Biochemist: A valine flanked by acidic residues sits in a loop of our target, a bacterial DUF2283 domain-containing protein. The binder is an antibody Fv, numbered sequentially along each chain.

Target sequence: MQITYDREVDALYIRFLKATVTTREVAEGIAVDYAADGRVAGIEILDANKRLKDLEVLRHVVFEETGPDTSTPT

Starting design: VH: EVQLVESGGGVVQPGGSLRLSCVASGFFFKYHNMNWVRQAPGKGLEWVAFVMIKGVKKYYAESVRGRFTISRDDSKNTVFLQMDSLRPEDTAIYYCAKDQPGAAVRGRGFRLDHWGQGTLVTVSS VL: QSALTQPASVSGSPGQSITISCTGTSSDVGNYDYVSWYRQHPGEAPKAIIFDASVRLSGISNRFSGSKFGNTASLTISGLQAEDEADYYCAADSSSNTLLFGGGTKVTVL

Backbone model:
Amino acid sequence: MQITYDREVDALYIRFLKATVTTREVAEGIAVDYAADGRVAGIEILDANKRLKDLEVLRHVVFEETGPDTSTPT
Amino acid sequence: EVQLVESGGGVVQPGGSLRLSCVASGFFFKYHNMNWVRQAPGKGLEWVAFVMIKGVKKYYAESVRGRFTISRDDSKNTVFLQMDSLRPEDTAIYYCAKDQPGAAVRGRGFRLDHWGQGTLVTVSS
Amino acid sequence: QSALTQPASVSGSPGQSITISCTGTSSDVGNYDYVSWYRQHPGEAPKAIIFDASVRLSGISNRFSGSKFGNTASLTISGLQAEDEADYYCAADSSSNTLLFGGGTKVTVL
């Protein structure tokens, strides 16, 4: 996963896979980039300071796998 | 379907001006950098100009710097090329080309995935 | 004069493989993998076939493959067919935020 922020245009790009894409706006200033097979290849956020309010969040990424533990004995 | 339709070409004398327009449809225009590429009769492709999303950055080929101005209007899905001080060597078909999003945010990684059919500019006396 | 060097023409027989070279410098082709290839049939607009040196666009036949080594990118067309007869252009980013095209290669299917 690659996160790119351009300070001059205030645009954020999150790329999950390298592919040619079709871009679809899902909300004002927020778009999803789809690969040909329908997988999500990226997310674009325009006016990121306005929409995220605090870009410092990009410096503190936590991945946490949550959900029920399926190893419970019978 | 992505479509790019150029217009505004024509015949003009050296030193004259023309304004080209490119109307886009079939995609979310404001997320894409846009380009002009030209092709002189019987010649190869020459990149002319680039405009970034929001219009904040513009880059030009050295051959047109100071004479041509690229711009965009996101409310009309339109890219423009203002061509001033035209010369005979500017005679070409001018193509509008759409970029892929993301990697081209700073104008890096030109990926011209869709092209219009072009508009002819002829500069002759 | 083009900034990138391509052979003026390449020919092959149906079913054969051909390769088109695109040679630049360390400040363009050699700098990044930002090399793209475009095909132009007579009287038509260019059509993109490969981005990022080797990534085919959606709908482009797997007979087209791209590679890059040093300052030279290559486009290979395998199983050559009559519709492959066209002009082919490489393009690469420059260090000055401009796009450089090769001079084009005319592919002839014999």

Structural biologist: Everything said here about structures and binding comes from computation, with nothing measured. That valine is target V9, and heavy-chain CDR-H2 lies against it. CDR-H1 covers the area around target E25, while CDR-H3 and the light chain meet near target T20. Each round starts from the working design, and swaps carry forward only if they improve it.

Biochemist: Is heavy-chain A104→F an upgrade or a downgrade?

Structural biologist: Neither; it is predicted to be a sideways move. The CDR-H3 alanine has no stable contact, whereas phenylalanine reaches target A11 and Y13. The extra contact brings no clear benefit, so alanine stays.

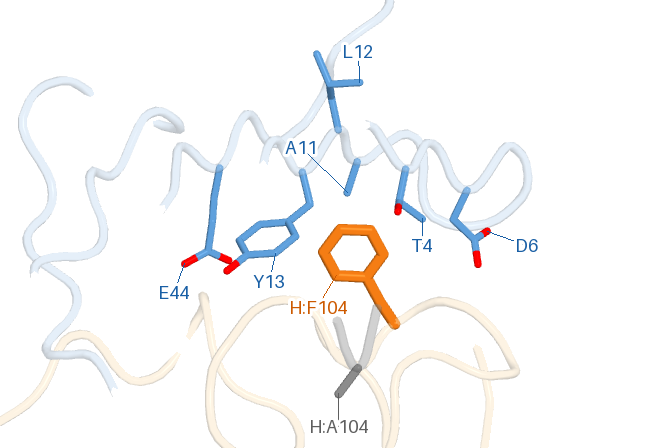
Heavy-chain A104→F near target A11 and Y13, with the old binder overlaid on the new pose, the old side chain gray, the new orange and target residues blue. Throughout, dashed lines are the polar contacts of just the one model drawn; the discussion ignores those that don't recur across predictions.

Biochemist: Does binding get worse or better with heavy-chain I53→Y and V56→S?

Structural biologist: Worse, the predictions say. In CDR-H2, isoleucine only grazes the target, while tyrosine hydrogen-bonds to target D47 and the V9 backbone. Serine touches target E8 where valine touches V9. The pose shifts, however, and heavy-chain K30 loses its salt bridge to target E25, which may outweigh the gains.

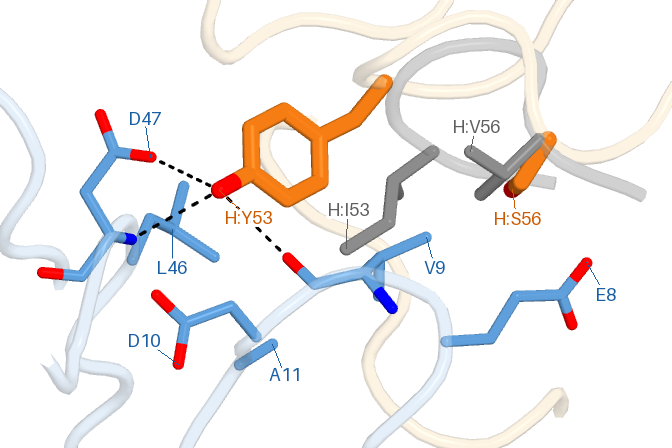
Heavy-chain I53→Y and V56→S near target E8, V9, L46 and D47.

Biochemist: Do heavy-chain Y31→S and light-chain L57→Q make a better binder?

Structural biologist: No, a poorer one is predicted. The CDR-H1 tyrosine rests against target T23, A31, E44 and L46, hydrogen-bonding to E25 and the G29 and I30 backbone. Little serine offers only a hydrogen bond to target E44. In CDR-L2, glutamine largely gives up leucine's contact with target T20. Either loss could matter.

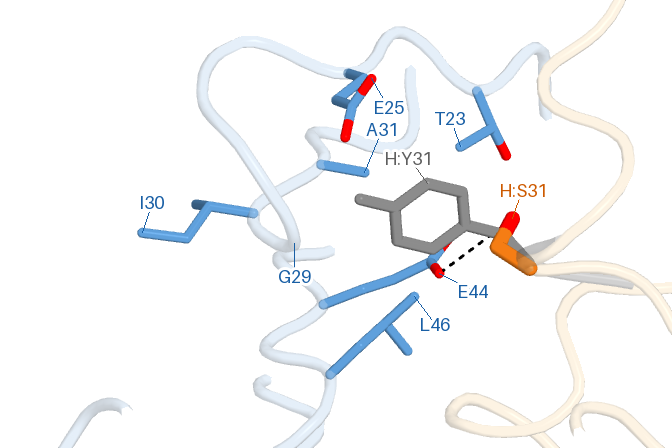
Heavy-chain Y31→S among target E25, A31, E44 and L46.

Biochemist: Do heavy-chain Y31→F and V105→I improve affinity?

Structural biologist: No, predicted affinity is steady. Phenylalanine fills the tyrosine's site but lacks its hydrogen bonds. In CDR-H3, valine just brushes target D6, while isoleucine lies against target A11 and Y13. The effects may cancel, or both may be small.

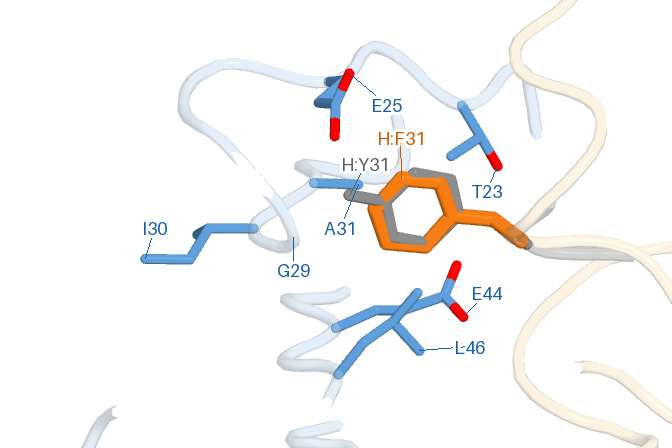
Heavy-chain Y31→F among target E25, G29, I30 and A31.

Biochemist: Is heavy-chain P101→Q a step up or down?

Structural biologist: Neither, as modelled. This CDR-H3 proline touches target V21, and glutamine finds no lasting partner. Light-chain F51 also leaves target T20, but heavy-chain H32 settles against target T23, perhaps compensating.

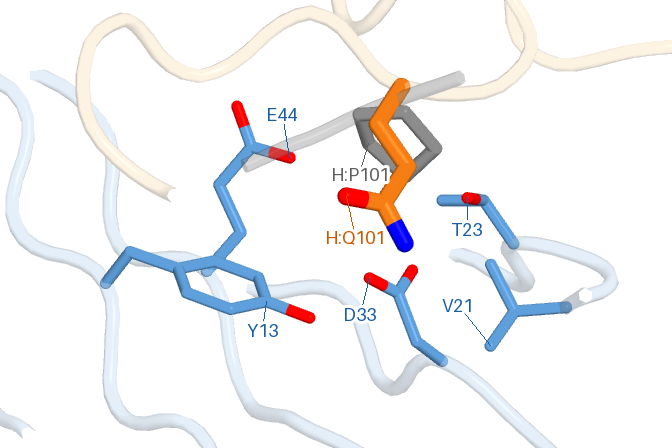
Heavy-chain P101→Q near target V21, T23 and D33.

Biochemist: Is binding worse or better with heavy-chain M52→D and K57→R?

Structural biologist: Better, by prediction, and both CDR-H2 swaps enter the working design. Aspartate keeps methionine's contact with target V9. Arginine still lies along target E8, but forms a salt bridge to D6 where lysine pairs with E8. Its longer reach and broad charged group may suit this acidic patch, though this round cannot divide the credit.

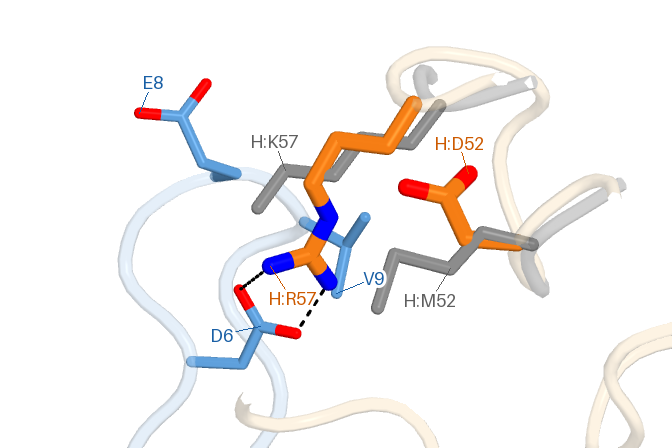
Heavy-chain M52→D and K57→R beside target D6, E8 and V9.

Biochemist: Is the version with heavy-chain F28→L and K54→Y a better binder?

Structural biologist: No, it is predicted to be far poorer. In the working design, the CDR-H1 phenylalanine lies across target R24 and E25, and the CDR-H2 lysine forms a salt bridge with target D47. Removing the ring or the charge could hurt, but the variant cannot be placed reliably, so its contacts are unknown.

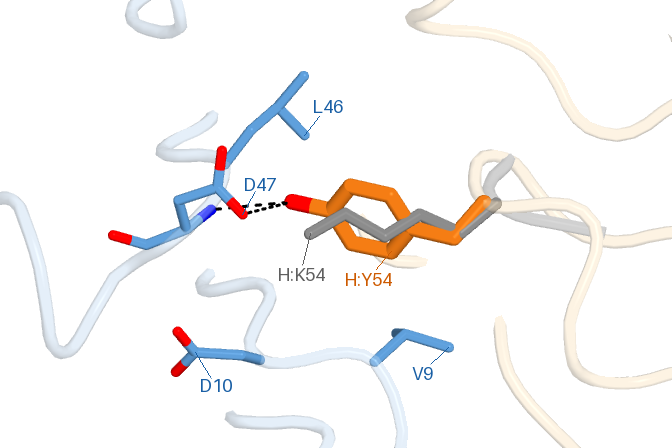
Heavy-chain K54→Y near target V9, D10, L46 and D47.

Biochemist: Does heavy-chain H32→L improve affinity?

Structural biologist: No, computed affinity drops sharply. This CDR-H1 histidine only skims target T23, and leucine makes no stable contact, so direct contacts explain little. Heavy-chain Y31 loses target T23, and heavy-chain Q100 moves its hydrogen bond from the backbone of target V21 to A19. Histidine may help position the surrounding loops.

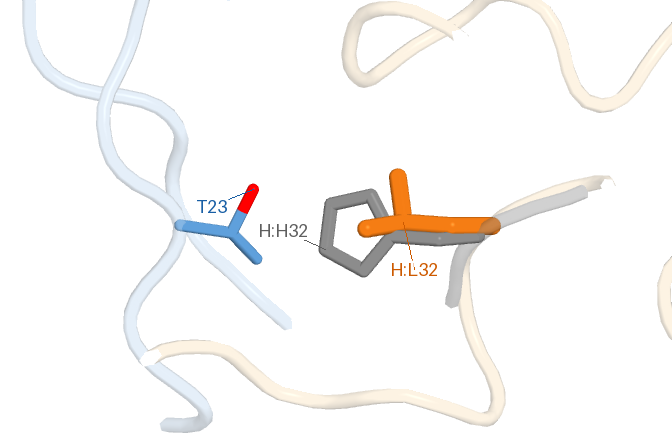
Heavy-chain H32→L beside target T23.

Biochemist: Are heavy-chain Y31→F and R57→F together an upgrade or a downgrade?

Structural biologist: A large predicted downgrade. Heavy-chain position 31 keeps its packing without the hydrogen bonds, and phenylalanine at 57 touches target E8 and V9 but cannot pair with D6. Since Y31→F is tolerated alongside V105→I, suspicion falls on losing arginine, although neither swap is isolated.

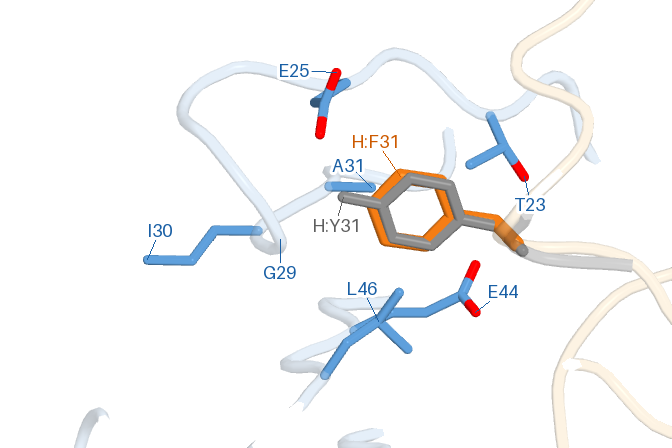
Heavy-chain Y31→F among target T23, E25, G29 and I30.

Biochemist: Does binding get worse or better with heavy-chain F28→R?

Structural biologist: Much worse, in the prediction. Arginine gains a salt bridge to target E25 but gives up the ring's packing against R24 and E25. Heavy-chain Y31, D52 and Q100 also lose contacts. A flat aromatic face seems more useful here than another charge pair.

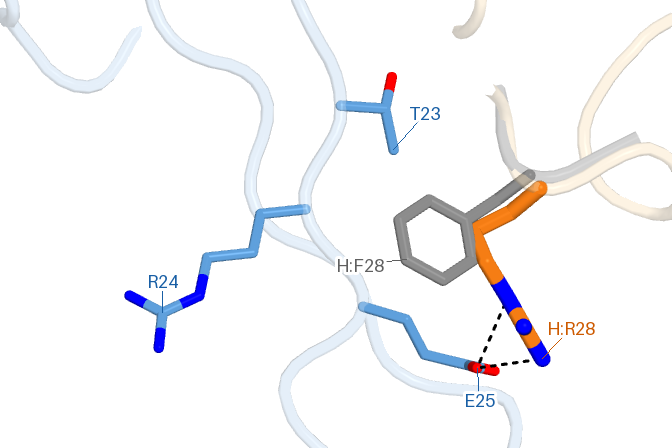
Heavy-chain F28→R beside target T23, R24 and E25.

Biochemist: Does heavy-chain R57→K give a better binder than the working design?

Structural biologist: No, a poorer one is expected. Lysine keeps both the salt bridge to target D6 and the contact with E8, although heavy-chain V56 loses target V9. This isolates a preference for arginine when heavy-chain D52 is present. Since the charge is unchanged, shape or hydrogen-bond geometry probably matters.

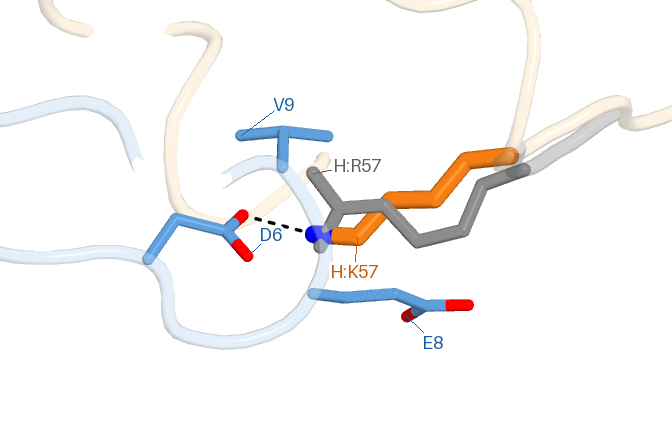
Heavy-chain R57→K beside target D6, E8 and V9.

Biochemist: Does affinity improve with heavy-chain R57→K plus R111→Q?

Structural biologist: No, predicted affinity drops. Lysine pairs with target D6 and E8, and glutamine, itself making no stable contact, removes a CDR-H3 positive charge near target R15. Both look helpful, yet heavy-chain I53 and V56 lose target V9. Easing that repulsion apparently does not make up for replacing heavy-chain R57.

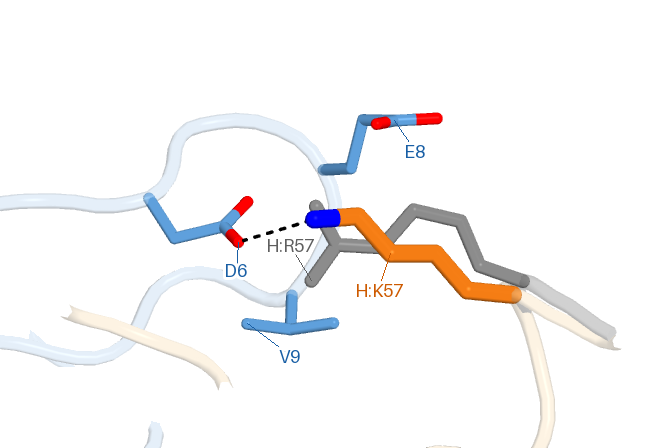
Heavy-chain R57→K near target D6, E8 and V9.

Biochemist: Are heavy-chain I53→V and R57→F a step up or down?

Structural biologist: A long step down, as computed. The shorter valine retains little of isoleucine's contact with target V9, and phenylalanine again forfeits the bridge to D6. A new salt bridge from heavy-chain R106 to target E8 does not rescue it. Both variants carrying R57→F fare badly, suggesting that a neutral ring suits this acidic patch poorly.

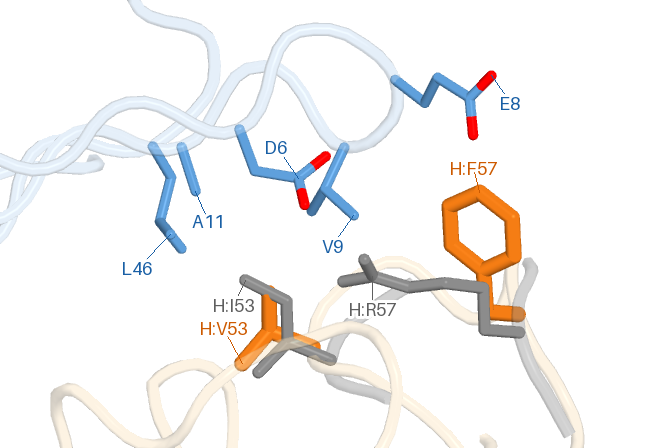
Heavy-chain I53→V and R57→F near target D6, E8, V9 and L46.

Biochemist: Is binding worse or better with heavy-chain A104→F on the present working design?

Structural biologist: Better, the predictions say, so it is kept. Alanine has no stable contact, and phenylalanine only grazes target D6. Heavy-chain A103 gains target T4 while heavy-chain P101 loses target D33, which hardly explains the improvement. The same swap is neutral without heavy-chain D52 and R57, so its value appears to depend on its surroundings.

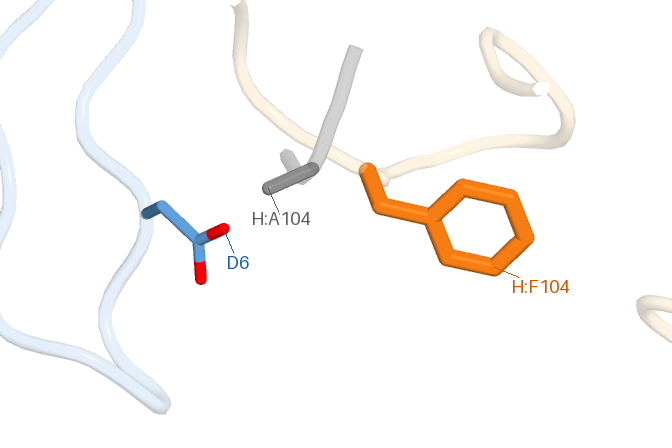
Heavy-chain A104→F near target D6.

Biochemist: Do heavy-chain F28→I and Y31→I make a better binder?

Structural biologist: No, a far poorer one is predicted. They remove the ring lying on target R24 and E25, along with the tyrosine bonded to target E25, G29 and I30. No trustworthy pose emerges, but branched aliphatic side chains plausibly cannot replace those flat surfaces and hydrogen bonds.

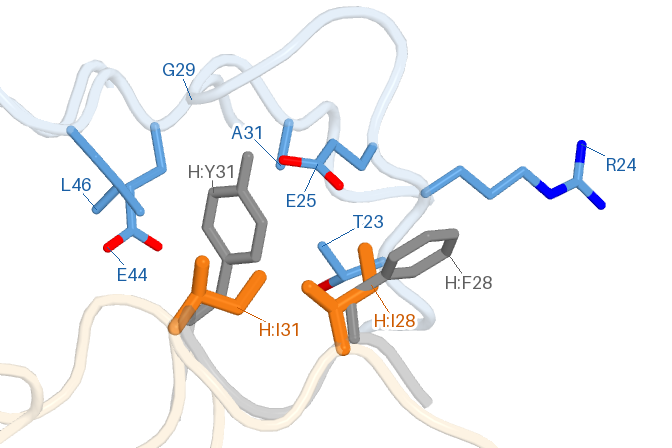
Heavy-chain F28→I and Y31→I near target R24, E25, A31 and L46.

Biochemist: Do heavy-chain K54→D and light-chain S58→W improve affinity?

Structural biologist: No, modelled affinity falls steeply. Aspartate puts a negative charge where lysine pairs with target D47, and bulky tryptophan replaces a CDR-L2 serine that just brushes target T20 and A36. Repulsion or crowding could be responsible, but the pose is too uncertain to tell.

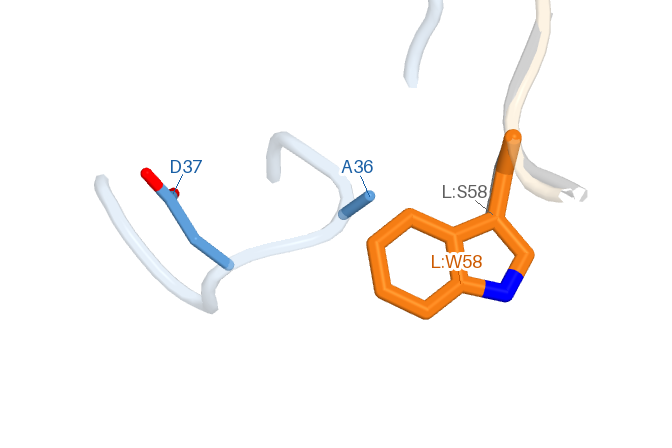
Light-chain S58→W near target A36 and D37, with the variant overlaid on the earlier design's pose.

Biochemist: Are heavy-chain R108→N and light-chain S58→T an upgrade or a downgrade?

Structural biologist: Neither; the prediction is about level, so neither is kept. Arginine and asparagine alike lack a stable target contact at this CDR-H3 position. Threonine, with its extra methyl group, sits more fully against target A36 than serine does, while heavy-chain A103 loses target T4.

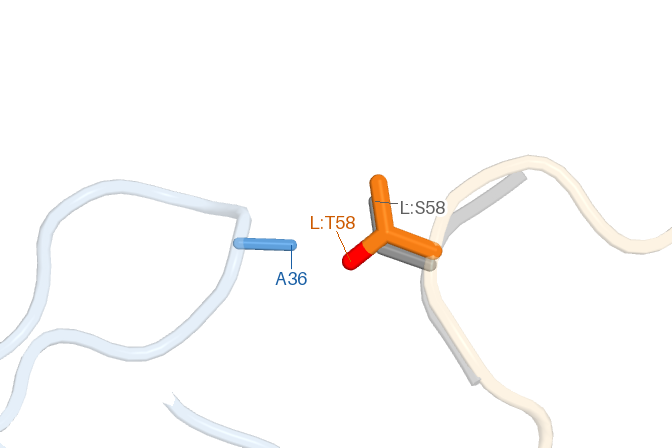
Light-chain S58→T beside target A36.

Biochemist: Does binding get worse or better with heavy-chain G107→D and light-chain V55→L?

Structural biologist: Better, as predicted, and both carry forward. In CDR-L2, leucine reaches target A19, where the shorter valine makes no stable contact. Neither glycine nor aspartate holds the target directly, but elsewhere in CDR-H3 the backbones of heavy-chain G102 and A103 gain hydrogen bonds to target E44. Heavy-chain P101 regains target D33, and heavy-chain R111 is no longer close to target R15. Aspartate may reshape the loop, though either swap could supply the benefit.

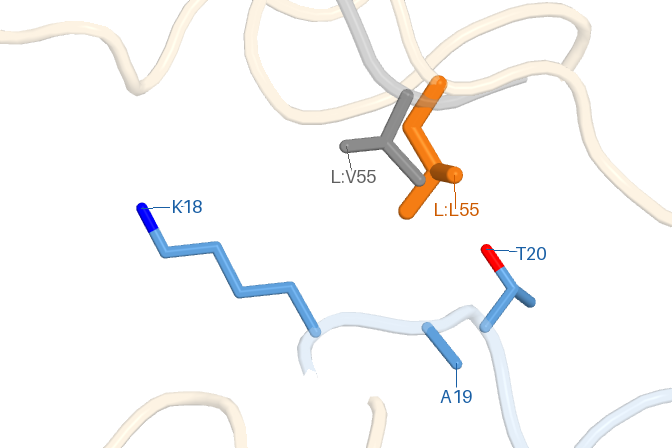
Light-chain V55→L near target K18, A19 and T20.

Biochemist: Which design comes out best overall?

Structural biologist: The one carrying heavy-chain M52→D, K57→R, A104→F and G107→D with light-chain V55→L. It is predicted to bind far better than the start, with a confidently modelled interface. Heavy-chain F104 now nestles among target R15, A19, V21, D33, A41 and G42.

Final sequence: VH: EVQLVESGGGVVQPGGSLRLSCVASGFFFKYHNMNWVRQAPGKGLEWVAFVDIKGVRKYYAESVRGRFTISRDDSKNTVFLQMDSLRPEDTAIYYCAKDQPGAFVRDRGFRLDHWGQGTLVTVSS VL: QSALTQPASVSGSPGQSITISCTGTSSDVGNYDYVSWYRQHPGEAPKAIIFDASLRLSGISNRFSGSKFGNTASLTISGLQAEDEADYYCAADSSSNTLLFGGGTKVTVL

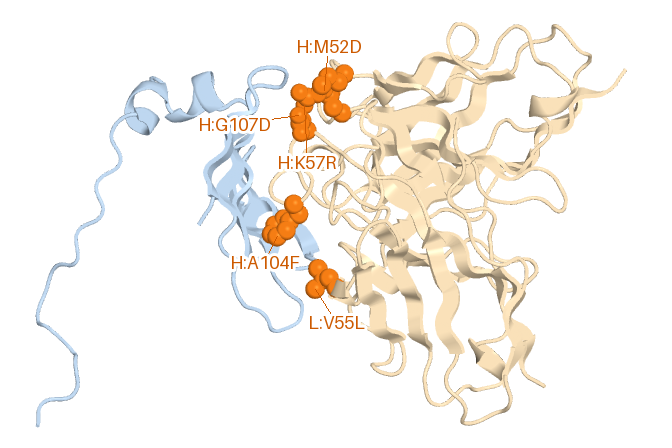
The whole final complex, with the target pale blue, the binder pale orange and side chains that differ from the start as orange spheres.

Biochemist: What does this target want from a binder?

Structural biologist: The predictions favor aromatic rings at heavy-chain 28 and 31, around target E25, with histidine retained at heavy-chain 32. They favor nonpolar contact with target V9 from heavy-chain I53 and V56, bordered by positive charges: heavy-chain K54 facing target D47, and heavy-chain R57, in preference to lysine, facing target D6. The best design adds an aromatic ring at heavy-chain 104, CDR-H3 backbone hydrogen bonds to target E44, and hydrophobic light-chain F51, L55 and L57 over target A19 and T20.

They argue against arginine at heavy-chain 28 and leucine at 32 and, from paired swaps only, against losing the ring at heavy-chain 31 or the positive charge at 54 or 57. They also warn against buying a new salt bridge or hydrogen bond at the cost of the packing around it.